Q: The target is the DUF4351 domain-containing protein from Nocardia cyriacigeorgica.
Target sequence: MTTAERLMAQGRAEGMAEGEMRGQREVLLLLLEAKFGLLPPGVVAAVRTADPAEQWVWARRVVMAWTLGDVFSWSSWDEGEMRGARSAVTGLLKTRFGELPIEFESMVQAADSDQLRMWGRRILTESTIEDVFA
Starting nanobody sequence: QVQLQESGGGLVQAGGSLRLSCAASGNTFGIIFMGWYRQAPGKERELVAGIINGGTIVYADSVKGRFTISRDNAKNTVYLQMNSLKPEDTAVYYCAVLQRLRPDTEDYRDYWGQGTQVTVSS

Predicted structure:
Amino acid sequence: MTTAERLMAQGRAEGMAEGEMRGQREVLLLLLEAKFGLLPPGVVAAVRTADPAEQWVWARRVVMAWTLGDVFSWSSWDEGEMRGARSAVTGLLKTRFGELPIEFESMVQAADSDQLRMWGRRILTESTIEDVFA
Amino acid sequence: QVQLQESGGGLVQAGGSLRLSCAASGNTFGIIFMGWYRQAPGKERELVAGIINGGTIVYADSVKGRFTISRDNAKNTVYLQMNSLKPEDTAVYYCAVLQRLRPDTEDYRDYWGQGTQVTVSS
């Protein structure tokens, strides 16, 4: 858990005064800008009107998100984003587990965006390749 | 060590259906993937559908919604139900099985069926 995620969780757990909620919203916006660059005005507005539970969910997602849309559960990735994600997941698997059987490479190439997001997170923690895909 | 027996291919009219089967026998301990590939003339072999232990399934985009993969764990058999077949589905279909040889290593062996022809006439 990052420092920012820890602060957001503590504030959520304790029930925050309105001033503290505004502060937490601004930290989340800083994290988003740091990772993704200039934010669309709609994103800024969404963060500033969100309740603490939503803010905590988004703060956790920023760590592992591949795109701004991943943070907010927006639509599927475009073709370029899909190609990049498939290449990155394949590369991470090879880095951690060595050469892959073609069947596992094929699975990554056939995966949808939800599968790629989930598998990308699991690569860091699961003991075997098949548990990453499970 | 693993033997594969494929069945179910053939000639069918566009819009029709076929069901492929592939039964694994022999030393089947450690099978972790079962699936189907296909190869049309002049094209590279491609994954059609695959299923991992634990139940995760993938499909090629071109068959999603038309094909269904399933597995009978008791029989170590994988099935491919192919509905709404199109002439572009014409190919040799291969069963593929991946076996983890040891629980503590990334040592795998794959096995491939002999292939079965599926021909979809327009």
């Amino acid at each position: 858990m990052t420092t920012a995620e820890r602060l957001m969780a503590q504030g959520r757990a304790e029930g925050m005064a309105e001033g503290e909620m505004r502060g937490q919203r601004e930290v989340l916006l800083l994290l988003l800008e740091a990772k993704f660059g200039l934010l669309p005005p709609g994103v800024v507005a969404a963060v500033r009107t969100a309740d603490p539970a939503e803010q905590w969910v988004w703060a956790r997602r920023v760590v592992m998100a591949w795109t701004l849309g991943d943070v907010f559960s927006w639509s599927s990735w475009d073709e370029g984003e899909m190609r990049g994600a498939r290449s990155a997941v394949t590369g991470l698997l090879k880095t951690r587990f060595g050469e892959l059987p073609i069947e596992f490479e094929s699975m990554v190439q056939a995966a949808d965006s939800d599968q790629l997001r989930m598998w990308g997170r699991r690569i860091l923690t699961e003991s075997t390749i098949e548990d990453v895909f499970a | 060590q693993v033997q594969l027996q494929e069945s179910g291919g053939g000639l069918v009219q566009a819009g029709g259906s076929l069901r492929l089967s592939c039964a694994a026998s022999g030393n089947t301990f450690g099978i972790i993937f079962m699936g189907w590939y296909r190869q049309a003339p002049g094209k590279e072999r491609e994954l059609v559908a695959g299923i991992i232990n634990g139940g995760t399934i993938v499909y090629a985009d071109s068959v999603k919604g038309r094909f269904t993969i399933s597995r009978d764990n008791a029989k170590n058999t994988v099935y491919l139900q192919m509905n709404s077949l199109k002439p572009e589905d014409t190919a040799v279909y291969y069963c593929a099985v991946l076996q983890r040889l040891r629980p503590d290593t990334e040592d795998y062996r794959d096995y491939w069926g002999q292939g079965t022809q599926v021909t979809v006439s327009s």
No binding has been measured for anything discussed here; the structures and the outcomes are all computed predictions.

Q: Each trial alters the template, meaning the best design so far, and residues are numbered sequentially along each chain. What does p.Leu98Ile, in CDR3, do to the strength of the complex?

A: It weakens it greatly, by prediction. In the template, the binder's Leu98 sits against the target's Pro101, Glu103 and Phe104. The model can't place the Ile98 variant reliably, so its new contacts are unknown. Both side chains are greasy and equal in size, so the likely issue is shape: isoleucine branches closer to the backbone.

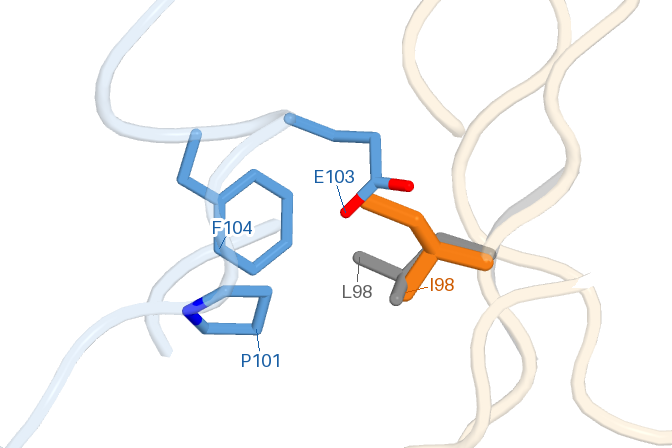
Close-up of p.Leu98Ile, with the old side chain gray, the new one orange and the target's Pro101, Glu103 and Phe104 blue. Here and below, any dashes link polar atoms that lie close in one sampled model; the text follows the consensus of the predictions, so the two can differ.

Q: True or false: the paired mutations p.Ile32Trp, in CDR1, and p.Tyr108Asn, in CDR3, strengthen binding to the target?

A: False; binding is predicted to get much weaker. In the template, Ile32 touches the target's Phe104 and Glu130, while Tyr108 lies against Pro101 and Phe104 and hydrogen-bonds to Glu130. No dependable pose comes back for the variant. Asparagine lacks tyrosine's aromatic ring, and tryptophan is far bulkier than isoleucine; either could be at fault, and this trial can't separate them.

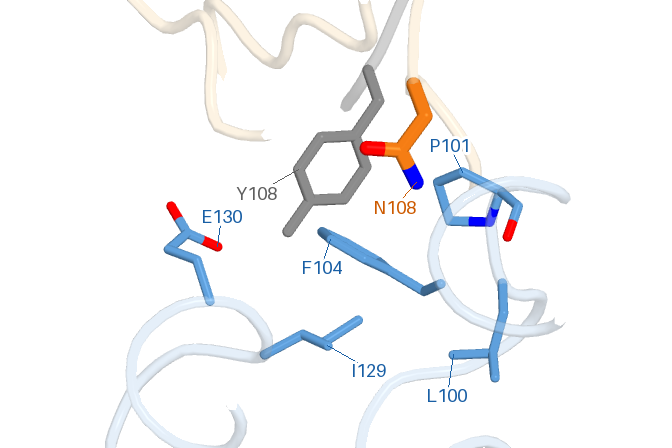
Close-up of p.Tyr108Asn, with the target's Leu100, Pro101, Phe104, Ile129 and Glu130.

Q: How should the variant with p.Ile32Trp and p.Val58Tyr, the second in CDR2, be ranked against the template?

A: Far below it, according to the predictions. Val58 is a small hydrophobic contact for the target's Met107 and Ala110, and Ile32 again meets Phe104 and Glu130. The modelled pose is too uncertain to show what replaces these contacts. Both mutations put a large aromatic where a smaller aliphatic side chain was, so crowding is a reasonable suspicion, but the blame can't be divided.

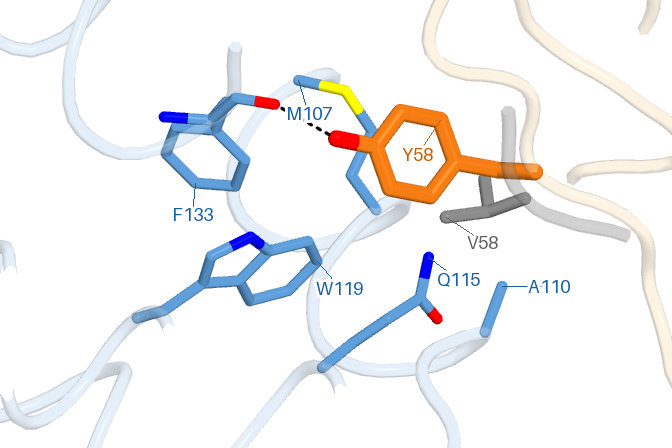
Close-up of p.Val58Tyr, with the target's Met107, Ala110, Gln115, Trp119 and Phe133.

Q: Does the p.Ile52Leu variant, changed in CDR2, retain less affinity for the target than the template?

A: No, it is predicted to retain about the same. Ile52 touches the target's Phe104, Met107 and Phe133; Leu52 keeps the last two but loses Phe104. Elsewhere, the binder's Glu106 leaves Phe97 and is no longer close to the like-charged Glu130, and Tyr108 loses its hydrogen bond to Glu130. One hydrophobic side chain replaces another of equal size, which may be why the net change is small.

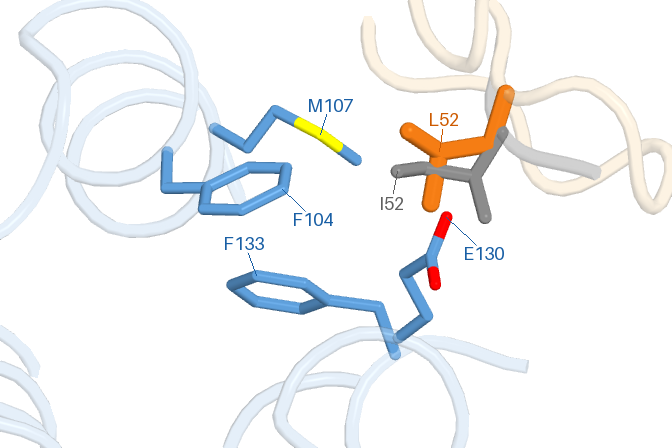
Close-up of p.Ile52Leu, with the target's Phe104, Met107, Glu130 and Phe133.

Q: Would the binder bind better or worse after p.Ile32Val?

A: Better, by prediction, so Val32 is carried forward in the template. The contacts themselves don't explain the gain: valine touches the target's Phe104 and Glu130, just as isoleucine did. Valine is slightly smaller and still hydrophobic, so it may simply fit this spot more comfortably.

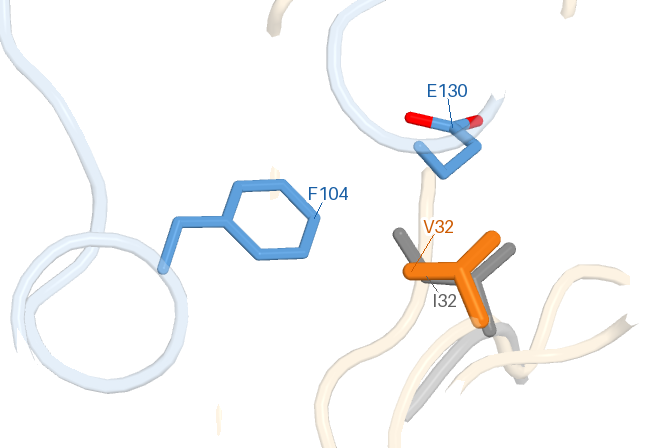
Close-up of p.Ile32Val, with the target's Phe104 and Glu130.

Q: What does p.Asp107Glu, in CDR3, do to the strength of the complex?

A: Nothing notable is expected. Neither Asp107 nor Glu107 makes a steady contact with the target. The mutation also keeps the negative charge and only lengthens the side chain, which suits a neutral result. The template stays as it was.

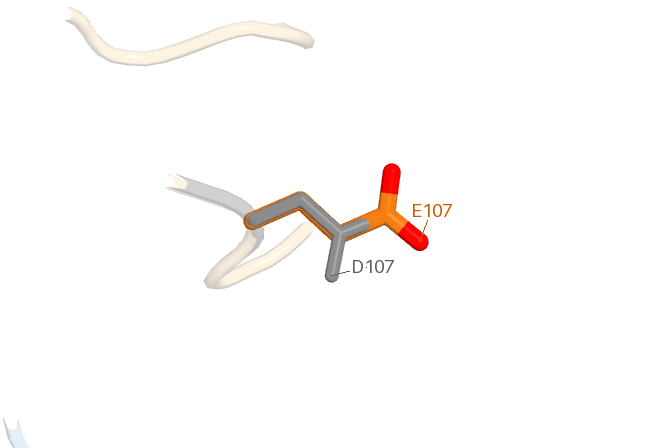
Close-up of p.Asp107Glu, with no target residue near enough to be drawn.

Q: True or false: p.Val32Ile together with p.Tyr59Ala, in CDR2, strengthens binding to the target?

A: False; binding is predicted to get much weaker. Val32 touches the target's Phe104 and Glu130, and Tyr59 only grazes Ala110. The variant has no trustworthy pose. Ile32 is simply the starting residue, which the model handled well, so the size of the drop points towards losing Tyr59's large aromatic side chain. Its slight contact with the target doesn't explain why that would matter so much.

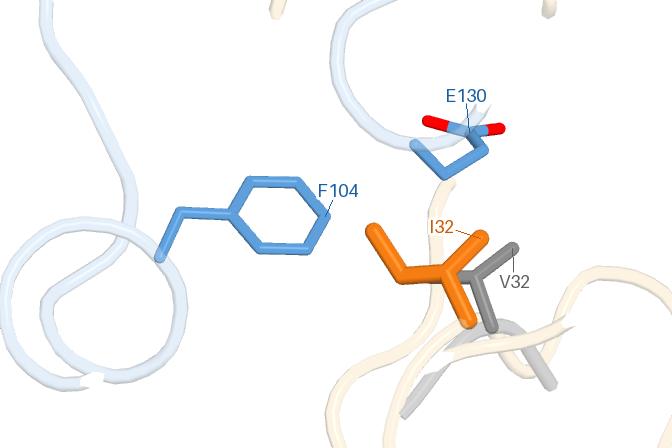
Close-up of p.Val32Ile, with the target's Phe104 and Glu130.

Q: How should the variant with p.Leu98Phe and p.Arg100Ala, both in CDR3, be ranked against the template?

A: Far below it in the predictions. Leu98 lies against the target's Pro101, Glu103 and Phe104; Arg100 touches Thr128 and forms a salt bridge with Glu130. Alanine has no charge, so that salt bridge can't survive, while phenylalanine puts a bulky ring in leucine's place. The variant's pose is unreliable, and the two effects can't be told apart.

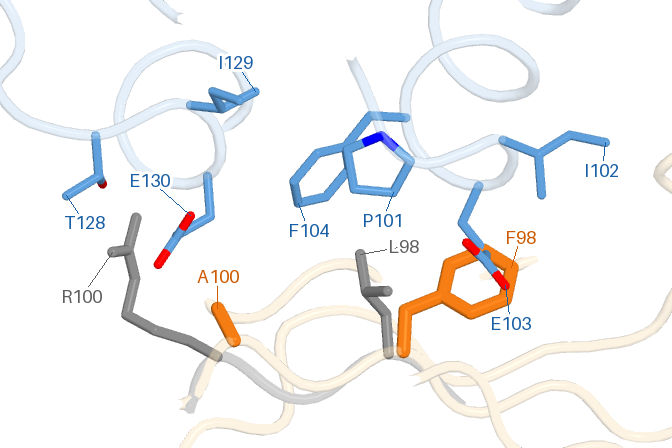
Close-up of p.Leu98Phe and p.Arg100Ala, with the target's Pro101, Ile102, Glu103, Phe104, Thr128, Ile129 and Glu130.

Q: Does the p.Leu98Tyr variant retain less affinity for the target than the template?

A: Yes, it is predicted to retain far less. This time position 98 changes alone. Leucine's contacts with the target's Pro101, Glu103 and Phe104 are put at risk, and no firm pose shows what tyrosine does instead. Tyrosine is larger and carries a polar hydroxyl, so it probably suits this mostly hydrophobic spot poorly.

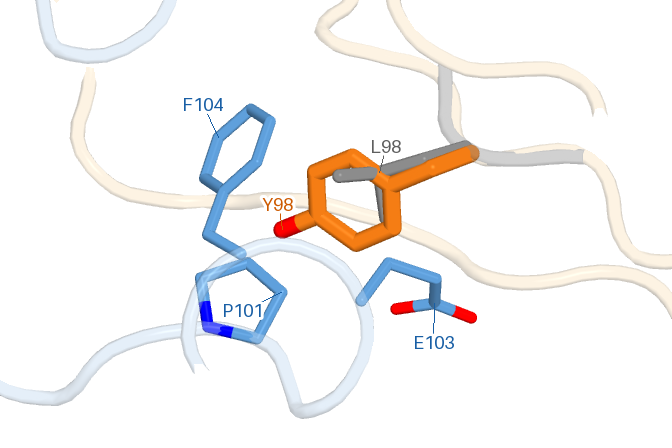
Close-up of p.Leu98Tyr, with the target's Pro101, Glu103 and Phe104.

Q: Would the binder bind better or worse after p.Ile52Met?

A: Better, by prediction, and Met52 joins Val32 in the template. Methionine keeps isoleucine's contacts with the target's Phe104, Met107 and Phe133 and adds Glu130. Glu106 gains a side-chain hydrogen bond to the backbone of Ile129 and is no longer close to Glu130's like charge. Against that, Arg100 loses Thr128 and Tyr108 loses its hydrogen bond to Glu130. Methionine's longer hydrophobic side chain, with its wider reach, may account for the gain.

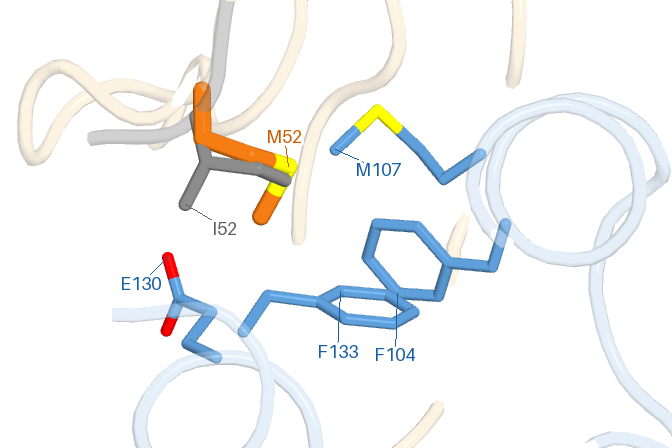
Close-up of p.Ile52Met, with the target's Phe104, Met107, Glu130 and Phe133.

Q: What does p.Phe33Tyr, in CDR1, do to the strength of the complex?

A: Nothing notable, by prediction. Both side chains lie against the target's Glu103 and Met107. The mutation keeps the aromatic ring and adds a hydroxyl, which gains no listed partner on the target. That fits a level result, and Phe33 stays in the template.

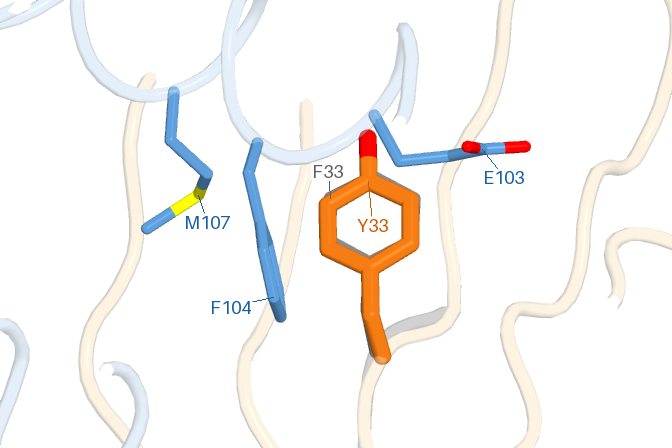
Close-up of p.Phe33Tyr, with the target's Glu103, Phe104 and Met107.

Q: True or false: p.Val58Leu with p.Arg100Leu strengthens binding to the target?

A: False; binding is predicted to get much weaker. Val58 touches the target's Met107 and Ala110, and Arg100 holds a salt bridge with Glu130. Leucine is uncharged, so the second mutation must give up that salt bridge, a plausible source of harm. The pose is not dependable, though, and the share due to Leu58 is unknown.

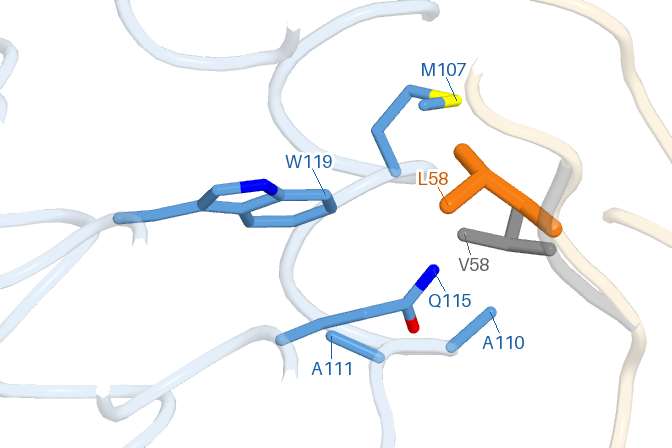
Close-up of p.Val58Leu, with the target's Met107, Ala110, Ala111, Gln115 and Trp119.

Q: How should the p.Val32Tyr variant be ranked against the template?

A: Below it, by prediction, though this is not one of the largest drops. Tyr32 keeps the target's Glu130 but loses Phe104. Glu106 gives up its contacts with Phe97 and Ile129, including the hydrogen bond to Ile129's backbone. Two hydrogen bonds appear, from Thr56 to the backbone of Ala134 and from Tyr108 to Glu130, but they don't make up the difference. Tyrosine's bulk probably disturbs a spot that takes valine well.

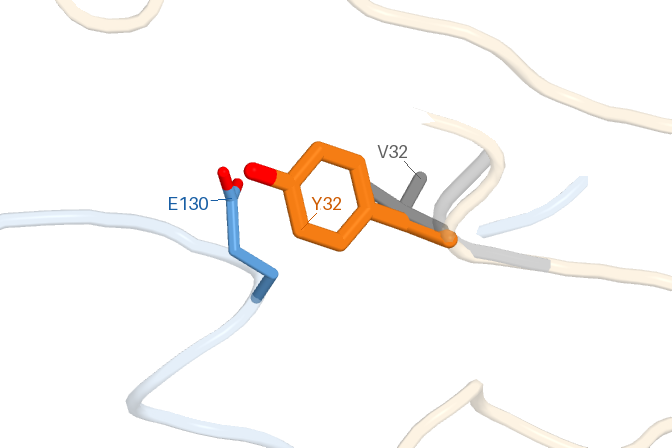
Close-up of p.Val32Tyr, with the target's Glu130.

Q: Does the p.Asp110Thr variant, changed in CDR3, retain less affinity for the target than the template?

A: No, it is predicted to retain about the same. Asp110 sits close to the target's Glu103, and both are negative. Thr110 removes that clash of charge and hydrogen-bonds to Glu103 instead. Tyr108 also gains contact and a hydrogen bond with Glu130, and Thr56 gains one to Ala134's backbone, while Glu106 loses its hydrogen bond to Ile129's backbone. On paper this looks favorable, and the contacts don't explain why no gain follows.

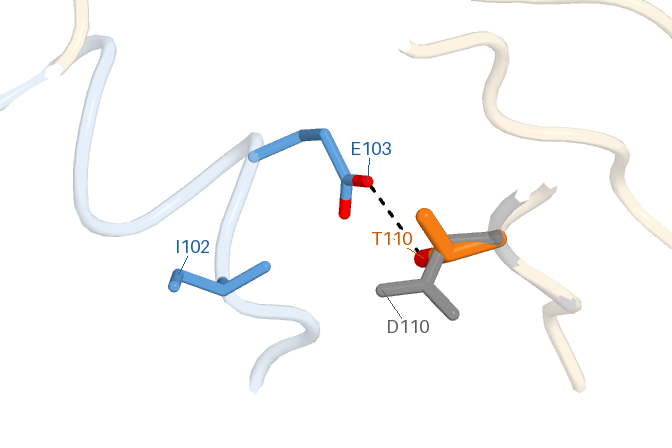
Close-up of p.Asp110Thr, with the target's Ile102 and Glu103.

Q: Would the binder bind better or worse after p.Ile57Ser, in CDR2, and p.Leu98Tyr?

A: Much worse, apparently, in the predictions. Ile57 hydrogen-bonds through its backbone to the target's Gln115, and Leu98 covers Pro101, Glu103 and Phe104. The variant can't be placed with confidence. Tyr98 alone already gave a large predicted loss in an earlier template, so it could account for this result, which therefore says little about Ser57.

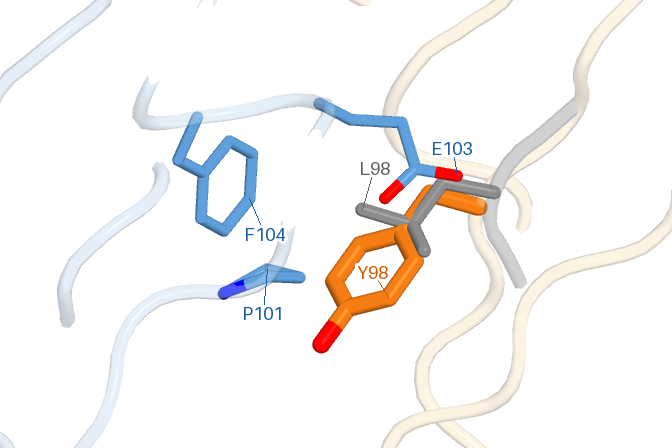
Close-up of p.Leu98Tyr, with the target's Pro101, Glu103 and Phe104.

Q: What do p.Val58Met and p.Tyr59Leu do to the strength of the complex?

A: They weaken it, by prediction. Met58 keeps the target's Met107 and Ala110 and adds Ala111, Gln115 and Trp119, while Leu59 touches Ala110 as lightly as Tyr59 did. Yet Ile57 loses its backbone hydrogen bond to Gln115, Glu106 loses its own to Ile129's backbone, and Glu106 ends up near the like-charged Glu130. Those losses may outweigh the wider hydrophobic contact, but neither mutation can be singled out.

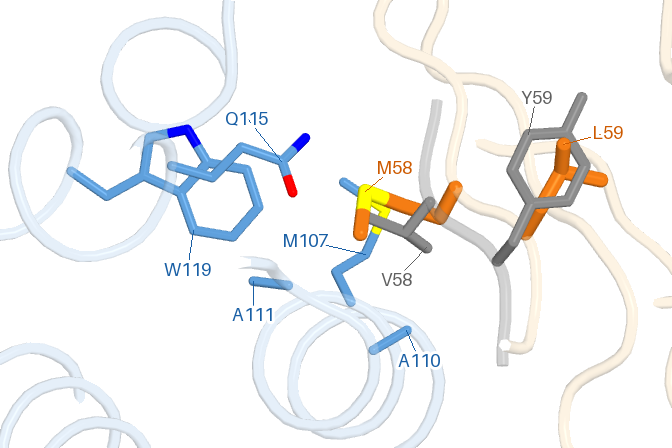
Close-up of p.Val58Met and p.Tyr59Leu, with the target's Met107, Ala110, Ala111, Gln115 and Trp119.

Q: True or false: p.Met52Val with p.Tyr59Glu strengthens binding to the target?

A: False; binding is predicted to get much weaker. Met52 reaches the target's Phe104, Met107, Glu130 and Phe133, and valine is too short to match that reach. Glu59 swaps a large aromatic for a negative charge. Either change could hurt, the pose is unreliable, and the trial doesn't separate them.

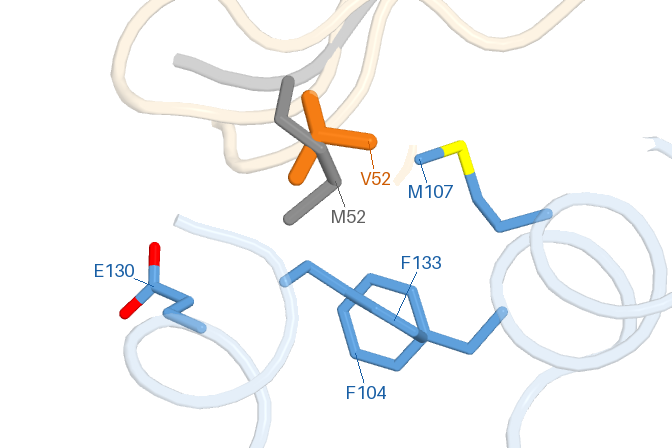
Close-up of p.Met52Val, with the target's Phe104, Met107, Glu130 and Phe133.

Q: How should the variant with p.Asp107Glu and p.Asp110Ser be ranked against the template?

A: Above it, by prediction, so both mutations are carried forward. Glu107 still has no steady contact with the target. Ser110 replaces Asp110's like-charge approach to Glu103 with a hydrogen bond. Thr56 gains a hydrogen bond to Ala134's backbone and Tyr108 one to Glu130, while Glu106 loses its bond to Ile129's backbone and sits near Glu130 again. Easing the charge clash may help, but Thr110 did that too without a gain, so the cause stays open, as does each mutation's share.

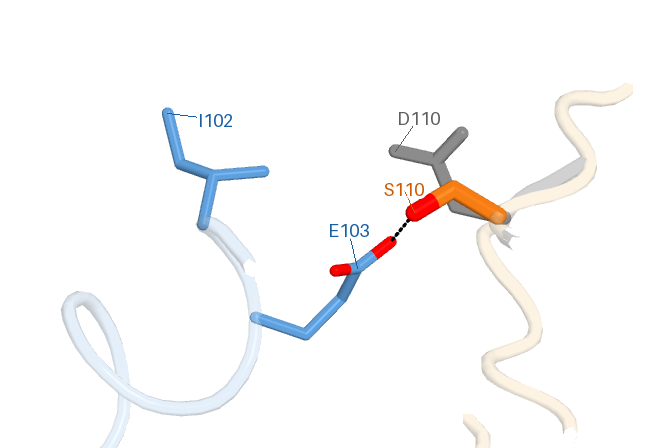
Close-up of p.Asp110Ser, with the target's Ile102 and Glu103.

Q: Which design is best overall, then?

A: This last one, which carries p.Ile32Val, p.Ile52Met, p.Asp107Glu and p.Asp110Ser. It is predicted to bind far better than the starting design.
Final sequence: QVQLQESGGGLVQAGGSLRLSCAASGNTFGIVFMGWYRQAPGKERELVAGIMNGGTIVYADSVKGRFTISRDNAKNTVYLQMNSLKPEDTAVYYCAVLQRLRPDTEEYRSYWGQGTQVTVSS

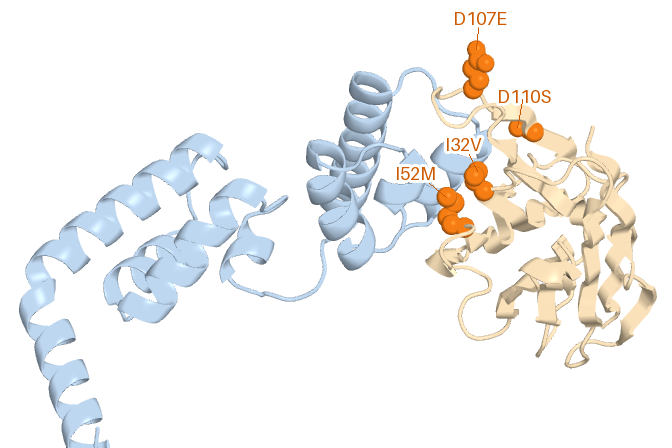
The whole final complex, with the target pale blue, the binder pale orange and the side chains that differ from the start shown as orange spheres.

Q: What does this target want from a binder?

A: The predictions favor a hydrophobic core around the target's Phe104 and Met107, edged by partners for its acidic Glu103 and Glu130.

At position 98, keep leucine: isoleucine and tyrosine each bring a large predicted loss alone, and phenylalanine fails alongside a second mutation. At 32, a small aliphatic side chain suits best, valine over isoleucine; tyrosine is worse alone, and tryptophan appears only in failing pairs. At 52, a long, flexible hydrophobic side chain is favored: methionine beats isoleucine, and leucine only matches it. At 33, an aromatic works, with or without a hydroxyl.

Arg100 offers a positive charge to Glu130, and both pairs that remove it do badly, though never on its own account alone. Tyr108 adds an aromatic surface and a hydrogen bond to Glu130; its only replacement also came in a pair. Near Glu103, an uncharged side chain that can hydrogen-bond is a sensible choice at 110, with serine part of a predicted gain and threonine neutral.

Avoid enlarging Val58 or replacing Tyr59 without testing each singly, since every such variant ranks lower but always with a partner mutation. Above all, don't judge by contact alone: Met58 comes with more contacts in a weaker variant, and Val32 with the same contacts in a stronger one.